Nanobody variants against an ArsR-type protein from Weissella

The target is a Weissella protein containing an ArsR-type helix-turn-helix domain. Its site spans a helical face and the neighbouring strands and loops.

Target sequence: MGDKMAQEQALLQAVAGFYKVLGNESRLAILHYMVMHPGPVYVSELVAQTGIAQPTVSKHLAILYQNHVVTRETSGNRVYYEIYDQHLKQTLEATFTHLEHMDISN

Starting nanobody: EVQLVESGGGLVQAGGSLRLSCAASGFTTIPHSMDWYRQAPGKQRVVVASILSDGTLLYSNSVKGRFTISRDNAKNTVYLQMNSLKPEDTAVYYCAALVWDPDDGDIFQYWGQGTQVTVSS

Co-folded model of the target and the binder:
């Protein structure tokens, strides 16, 4: 019985930390692009498409990678990123869709 | 050519400490990040600590508060101070670097050969 409560508290702490990682406008801009363009994404593409400077894009990707929000792999030595898994992709899509249907401009 | 050489691994008792070093050479630009990974027997290689070019430090939850990454730019060397070691820290530890290539306009990754850390109970 105590193991279930300890497991639940650990999960809630992990989920809270995960959402803190997502709660950054520049990181969400990167993730929004990646959700809309599935498949391998390179830093050069993100710089071009988001308008965020390369050092900042790379820093946010490092944070996202360390926190299991994106994967980081190579083709040869060239690094590319993808959303970590389908569950996260679906969660992000739902979040963006929910807020798009709301009047957030007033 | 880019080279990363790890050292400082060994056998240590639980609760002990080790300091890993990663000597870097052959970079034409300052690396965007220097990372420490580890691969435990039968497991996938995972990142445990990173130091970014702006000095930002990132740690996995499993090592926060016990491991410290640092850099000596004069020696082109990155360190991993590992304190309060546990048997589950037993792994091959790898140094990696992410490097911006202005000619290709993208990021490239380089690996060291690894150093073994064994923590006995």
């Amino acid at each position: 019985m105590g193991d279930k409560m300890a497991q639940e508290q650990a999960l809630l702490q992990a989920v809270a930390g995960f959402y803190k990682v997502l709660g950054n406008e520049s990181r969400l801009a990167i993730l929004h692009y990646m959700v809309m363009h599935p498949g391998p994404v390179y830093v050069s593409e993100l710089v071009a498409q988001t308008g965020i400077a390369q050092p900042t894009v790379s820093k946010h990707l490092a944070i996202l990678y360390q926190n299991h929000v994106v994967t980081r792999e190579t083709s040869g030595n060239r690094v590319y990123y993808e959303i970590y898994d389908q569950h996260l992709k679906q969660t992000l899509e739902a979040t963006f869709t929910h807020l798009e249907h709301m009047d957030i401009s007033n | 050519e880019v080279q990363l050489v790890e050292s400082g691994g060994g056998l240590v008792q639980a609760g002990g400490s080790l300091r890993l070093s990663c000597a870097a050479s052959g970079f034409t630009t300052i690396p965007h990040s220097m990372d420490w990974y580890r691969q435990a027997p039968g497991k996938q290689r995972v990142v445990v600590a990173s130091i970014l070019s702006d000095g930002t430090l990132l740690y996995s939850n499993s090592v926060k508060g016990r491991f410290t990454i640092s850099r000596d730019n004069a020696k082109n060397t990155v360190y991993l101070q590992m304190n309060s070691l546990k048997p589950e820290d037993t792994a091959v530890y790898y140094c990696a670097a992410l490097v911006w290539d202005p000619d290709d306009g993208d990021i490239f990754q380089y690996w060291g050969q690894g150093t073994q850390v064994t923590v006995s109970s």

All structures and binding outcomes here are computed predictions, not measurements. Numbering is sequential along each chain rather than by an antibody scheme, and residues belong to the nanobody unless marked as the target's.

At the start, CDR2 lies against target Lys59, Ala62, Ile63 and Gln66. CDR1 reaches target Ser58 and Arg72, and the framework meets target Tyr65 and Arg72. CDR3 covers target Val43 and Ser44 and pairs with the backbone of target Asn77 and Val79. Each mutant is built on and compared with the baseline, the best design so far.

1. What does Asp35Asn/Asp54Gly do to the starting design? Computed binding goes down sharply. Asp35 in CDR1 and Asp54 in CDR2 form salt bridges with target Arg72 and Lys59, respectively, and the mutant has no reliable placement. Losing negative charge opposite these basic residues is a likely cause, though the swaps cannot be judged separately.

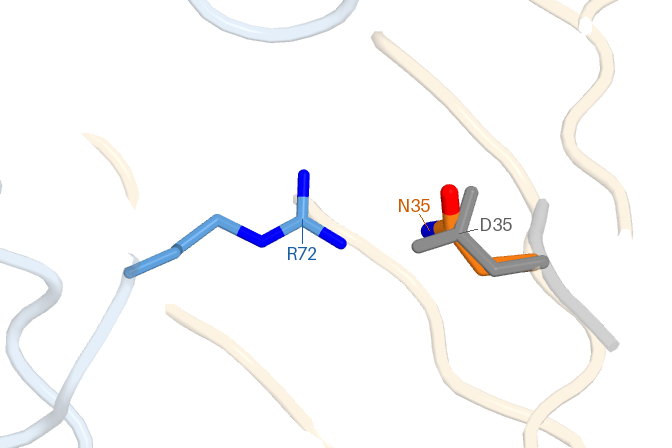
Asp35Asn beside target Arg72, with the old side chain gray, the new one orange and the target's residues blue. Here and below, any dashes link polar atoms that lie close in one sampled model; the text counts only contacts that most of the models share.

2. How does Ser33Val in CDR1 fare? It is predicted to bind better and becomes the baseline. Serine has no lasting contact, whereas valine grazes target Ala62. A small nonpolar contact may help, but it is a thin explanation, especially as His32 loses its hydrogen bond to the backbone of target Ser58.

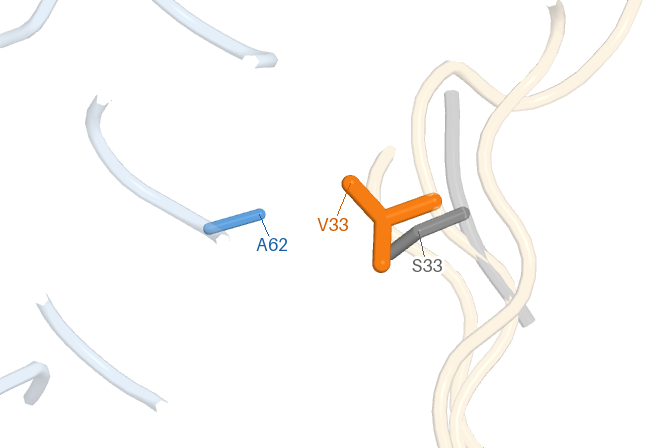
Ser33Val beside target Ala62.

3. What follows from Pro102Thr/Ile107Met in CDR3? The pair outperforms the baseline in silico, and both swaps are carried forward. Position 102 has no steady contact before or after. Like isoleucine, Met107 rests on target Val43 and Val79 and pairs with the latter's backbone. Trp100 now also reaches target Val43 and Ser44, so the loop may settle more snugly, through either swap or both.

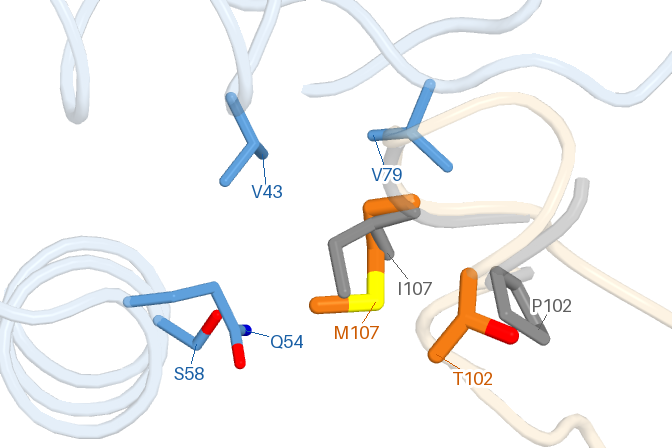
Pro102Thr/Ile107Met with target Val43, Gln54, Ser58 and Val79.

4. What happens with Trp100Phe in CDR3? Computed binding goes down. The smaller ring still touches target Gln54 but no longer spans target Val43 and Ser44. Reduced coverage may be the cost, and a new contact between Leu98 and target Val79 apparently does not repay it.

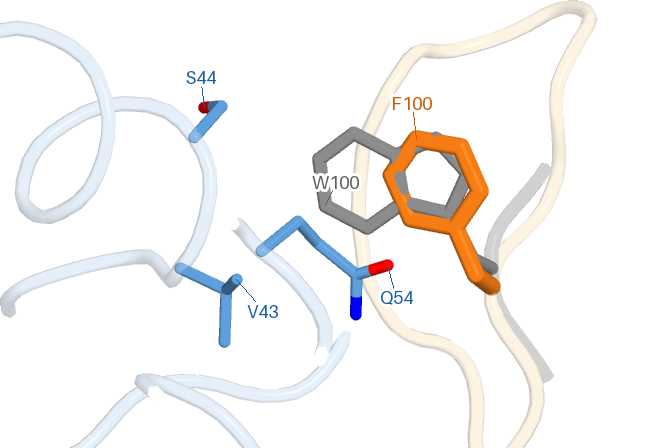
Trp100Phe with target Val43, Ser44 and Gln54.

5. How does CDR2 respond to Leu52Gly/Asp54Tyr? The mutant is predicted to bind far worse, and its position on the target is uncertain. Glycine removes the side chain lying against target Lys59 and Ala62, while tyrosine removes the charge paired with that lysine. Either loss could be responsible.

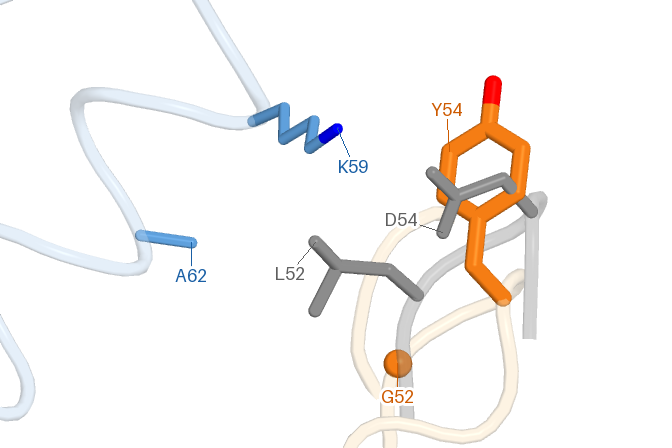
Leu52Gly/Asp54Tyr with target Lys59 and Ala62.

6. Where does Trp100His stand? It scores about level with the baseline, which stays. Like phenylalanine, histidine keeps target Gln54 and gives up target Val43 and Ser44, so those contacts are not indispensable. Here Asp104 gains a salt bridge with target Arg78, which may compensate, while Asp106 shifts its packing to target Tyr42.

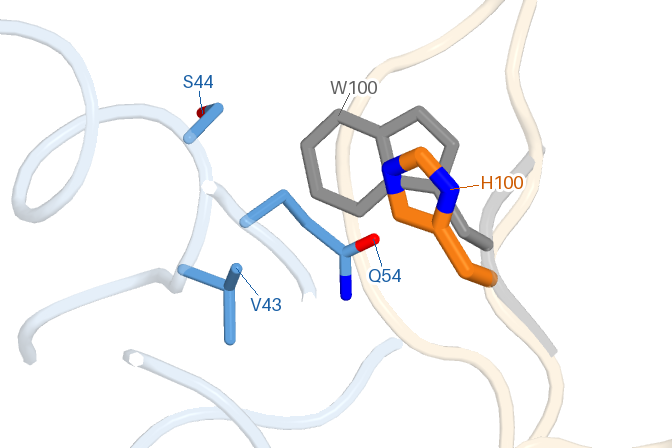
Trp100His with target Val43, Ser44 and Gln54.

7. What is the effect of Trp100Met/Gln109Leu? These CDR3 swaps are expected to reduce affinity. Leu109 preserves glutamine's contact with target Thr74 and its backbone bond to target Asn77, but Met100 reaches only target Gln54. Leu98 moves from target Arg72 to target Val79, and Asp106 loses its bond to the backbone of target Val43, suggesting a less well seated loop.

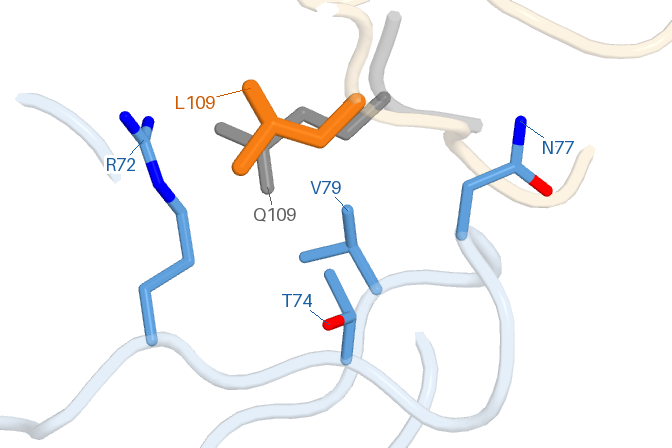
Gln109Leu with target Arg72, Thr74, Asn77 and Val79.

8. How does Trp100Asn/Gly105Arg compare? It scores far below the baseline. Asn100 hydrogen-bonds to target Gln54, and Arg105 makes a backbone bond with target Ser44, which glycine only brushes. However, the tryptophan's packing is gone and Met107 no longer packs against target Val79. The new polar bonds may be poor substitutes for that buried surface.

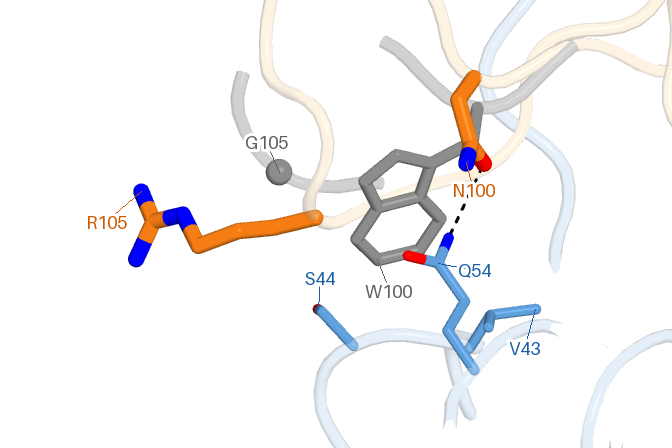
Trp100Asn/Gly105Arg with target Val43, Ser44 and Gln54.

9. What comes of Leu58Asp/Asp106Asn? Computed binding drops steeply, leaving no dependable model of the complex. Leu58 in CDR2 normally covers target Ala62, Ile63 and Gln66, a largely nonpolar patch that probably suits a carboxylate poorly. Asp106 in CDR3 hydrogen-bonds to target Val43 and Ser44 and pairs with target Arg78, using a charge that asparagine lacks. Either swap could contribute.

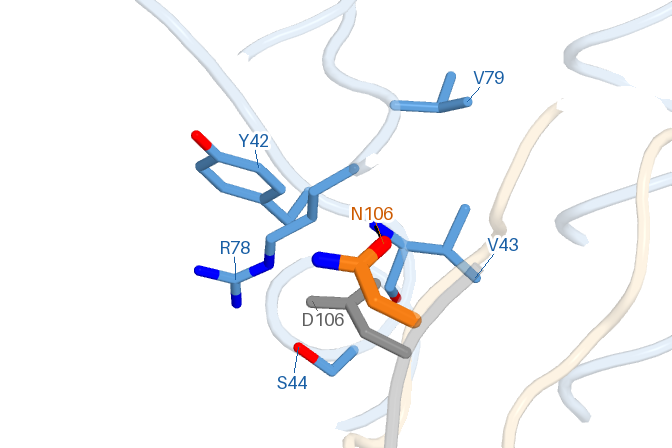
Asp106Asn with target Tyr42, Val43, Ser44, Arg78 and Val79.

10. What does Asp106His do? It underperforms in silico. Histidine leans on target Tyr42 and Arg78 but loses aspartate's salt bridge and its hydrogen bonds to target Val43 and Ser44. Met107 also leaves that valine. Although Asp104 picks up target Arg78 and Gly105 bonds to target Ser44, a carboxylate at 106 seems the better partner for this polar spot.

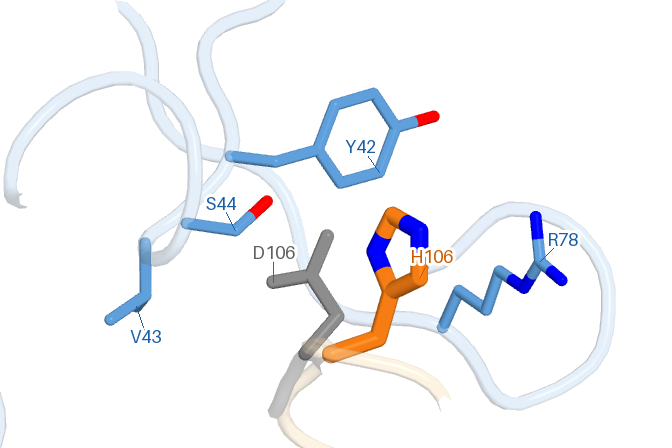
Asp106His with target Tyr42, Val43, Ser44 and Arg78.

11. How does Phe108Leu in CDR3 turn out? Computed binding is essentially unchanged, and the baseline keeps phenylalanine. Leucine lies against the same target residues, Asn77 and Arg78, so an aromatic ring appears unnecessary. Asp106 loses its salt bridge and gains contact with target Tyr42, at no clear net cost.

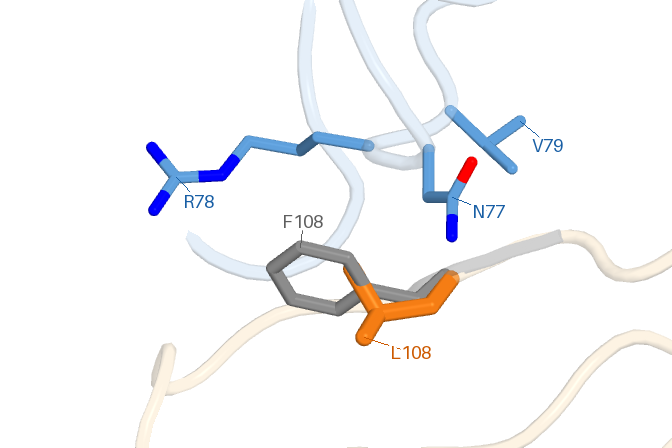
Phe108Leu with target Asn77, Arg78 and Val79.

12. What about Phe108Trp? This mutant is predicted to bind worse. Tryptophan also touches target Asn77 and Arg78, but Trp100 withdraws from target Val43 and Ser44 while Gly105 and Asp106 gain contacts. The bulkier ring may shift the loop, though the contacts alone do not explain the drop.

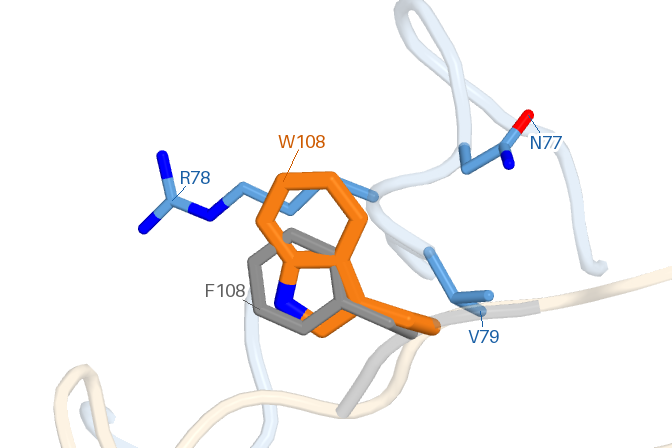
Phe108Trp with target Asn77, Arg78 and Val79.

13. Where does Tyr59Ile in CDR2 land? It performs much like the baseline in silico and is not kept. A backbone hydrogen bond to target Gln66 gives way to a faint touch, suggesting that this bond adds little.

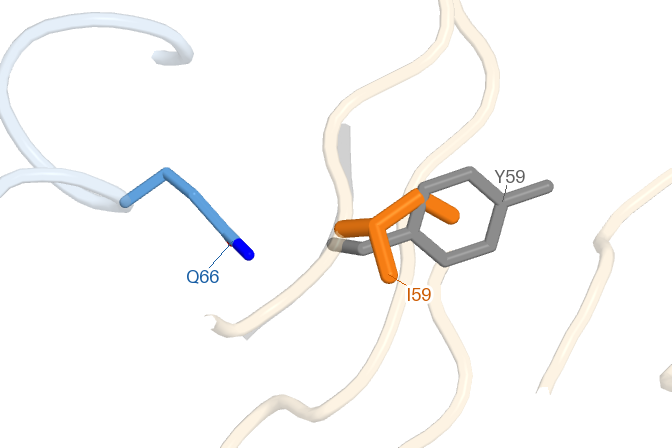
Tyr59Ile beside target Gln66.

14. What results from Asp35Arg/Trp100Tyr? The pair is expected to reduce affinity greatly, and no trustworthy bound arrangement emerges. Arg35 puts a positive charge where aspartate pairs with target Arg72, making repulsion plausible. Tyrosine also replaces the larger ring covering target Val43, Ser44 and Gln54, so the blame may be shared.

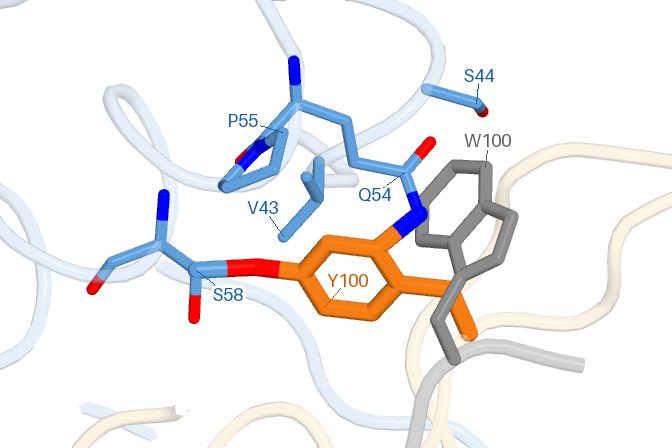
Trp100Tyr with target Val43, Ser44, Gln54, Pro55 and Ser58.

15. How does Asp54Lys/Tyr110Ser perform? It scores far below the baseline and cannot be placed with confidence. Tyr110 in CDR3 only skims target Asn77, whereas Asp54 forms a salt bridge with target Lys59. Setting lysine against lysine is the likelier cause, although it is not tested alone.

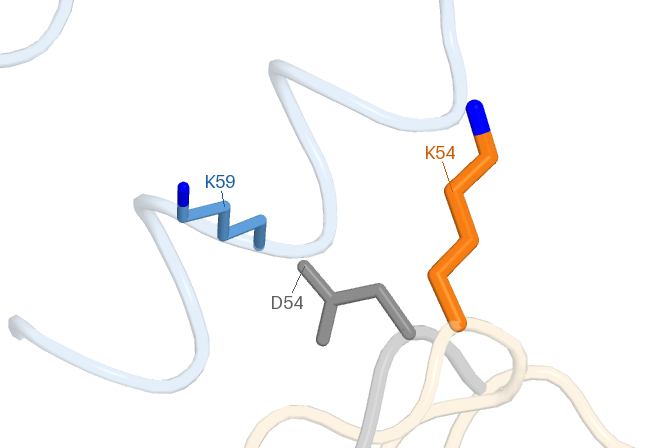
Asp54Lys beside target Lys59.

16. What happens with Asp106Pro? Computed binding falls heavily, and the binding geometry becomes uncertain. Proline cannot reproduce aspartate's hydrogen bonds to target Val43 and Ser44 or its salt bridge with target Arg78. Histidine loses these at a smaller cost, so proline's constrained backbone may also distort CDR3.

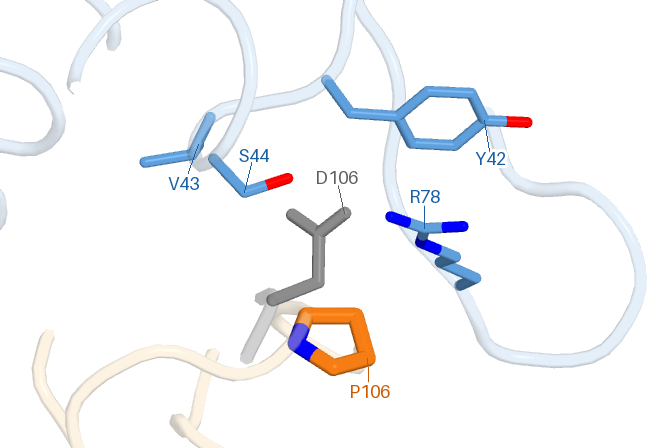
Asp106Pro with target Tyr42, Val43, Ser44 and Arg78.

17. What is the effect of His32Asp in CDR1? It is expected to enhance affinity and joins the baseline. Before the swap, His32 touches and hydrogen-bonds to target Gln54. Aspartate bonds to both target Gln54 and Ser58 and sits against the serine. Its compact carboxylate seems well suited to bridging these polar neighbours on the helix.

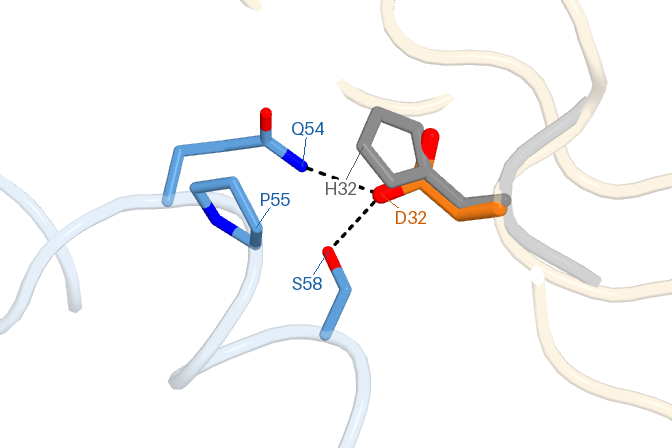
His32Asp with target Gln54, Pro55 and Ser58.

18. How does Asp106Glu/Gln109Met fare? It is predicted to bind about equally well, so the baseline stands. Glutamate retains the hydrogen bonds to target Val43 and Ser44 and the salt bridge with target Arg78, and it also touches target Tyr42. Met109 keeps the contact with target Thr74 and the backbone bond to target Asn77. These preserved interactions probably explain the tie.

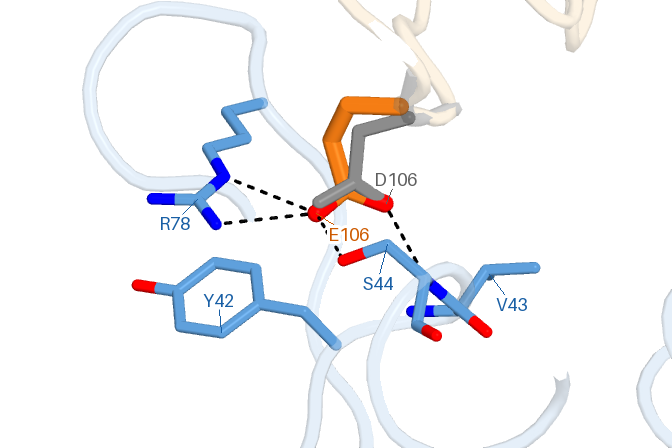
Asp106Glu with target Tyr42, Val43, Ser44 and Arg78.

The best design is mutant 17, which carries His32Asp/Ser33Val/Pro102Thr/Ile107Met and is predicted to bind far better than the start.

Final sequence: EVQLVESGGGLVQAGGSLRLSCAASGFTTIPDVMDWYRQAPGKQRVVVASILSDGTLLYSNSVKGRFTISRDNAKNTVYLQMNSLKPEDTAVYYCAALVWDTDDGDMFQYWGQGTQVTVSS

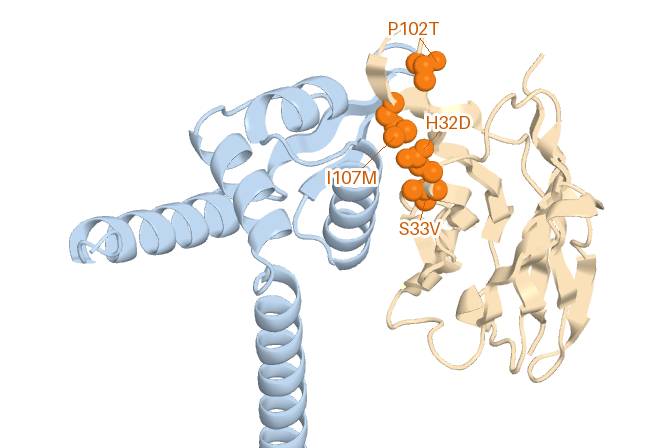
The whole final complex, with the target pale blue, the nanobody pale orange and side chains that differ from the start as orange spheres.

The predictions favor acidic residues facing the target's basic ones: Asp35 at target Arg72, Asp54 at target Lys59, and aspartate or glutamate at 106, near target Arg78 and hydrogen-bonded to target Val43 and Ser44. They also favor Asp32 beside target Gln54 and Ser58.

On the helical face, the preferred design places nonpolar Val33, Leu52 and Leu58 around target Ala62, with the unvaried Tyr37 and Val47 on target Tyr65. In CDR3, the predictions favor tryptophan or histidine at 100, Met107 together with Thr102, and phenylalanine or leucine at 108, while the backbone at 107 and 109 pairs with target Val79 and Asn77.

Swaps to avoid on this evidence are phenylalanine at 100, histidine or proline at 106, and tryptophan at 108. Removing or reversing the charges at 35 and 54, or giving up the CDR2 leucines, also looks unfavorable, although that evidence comes only from paired swaps.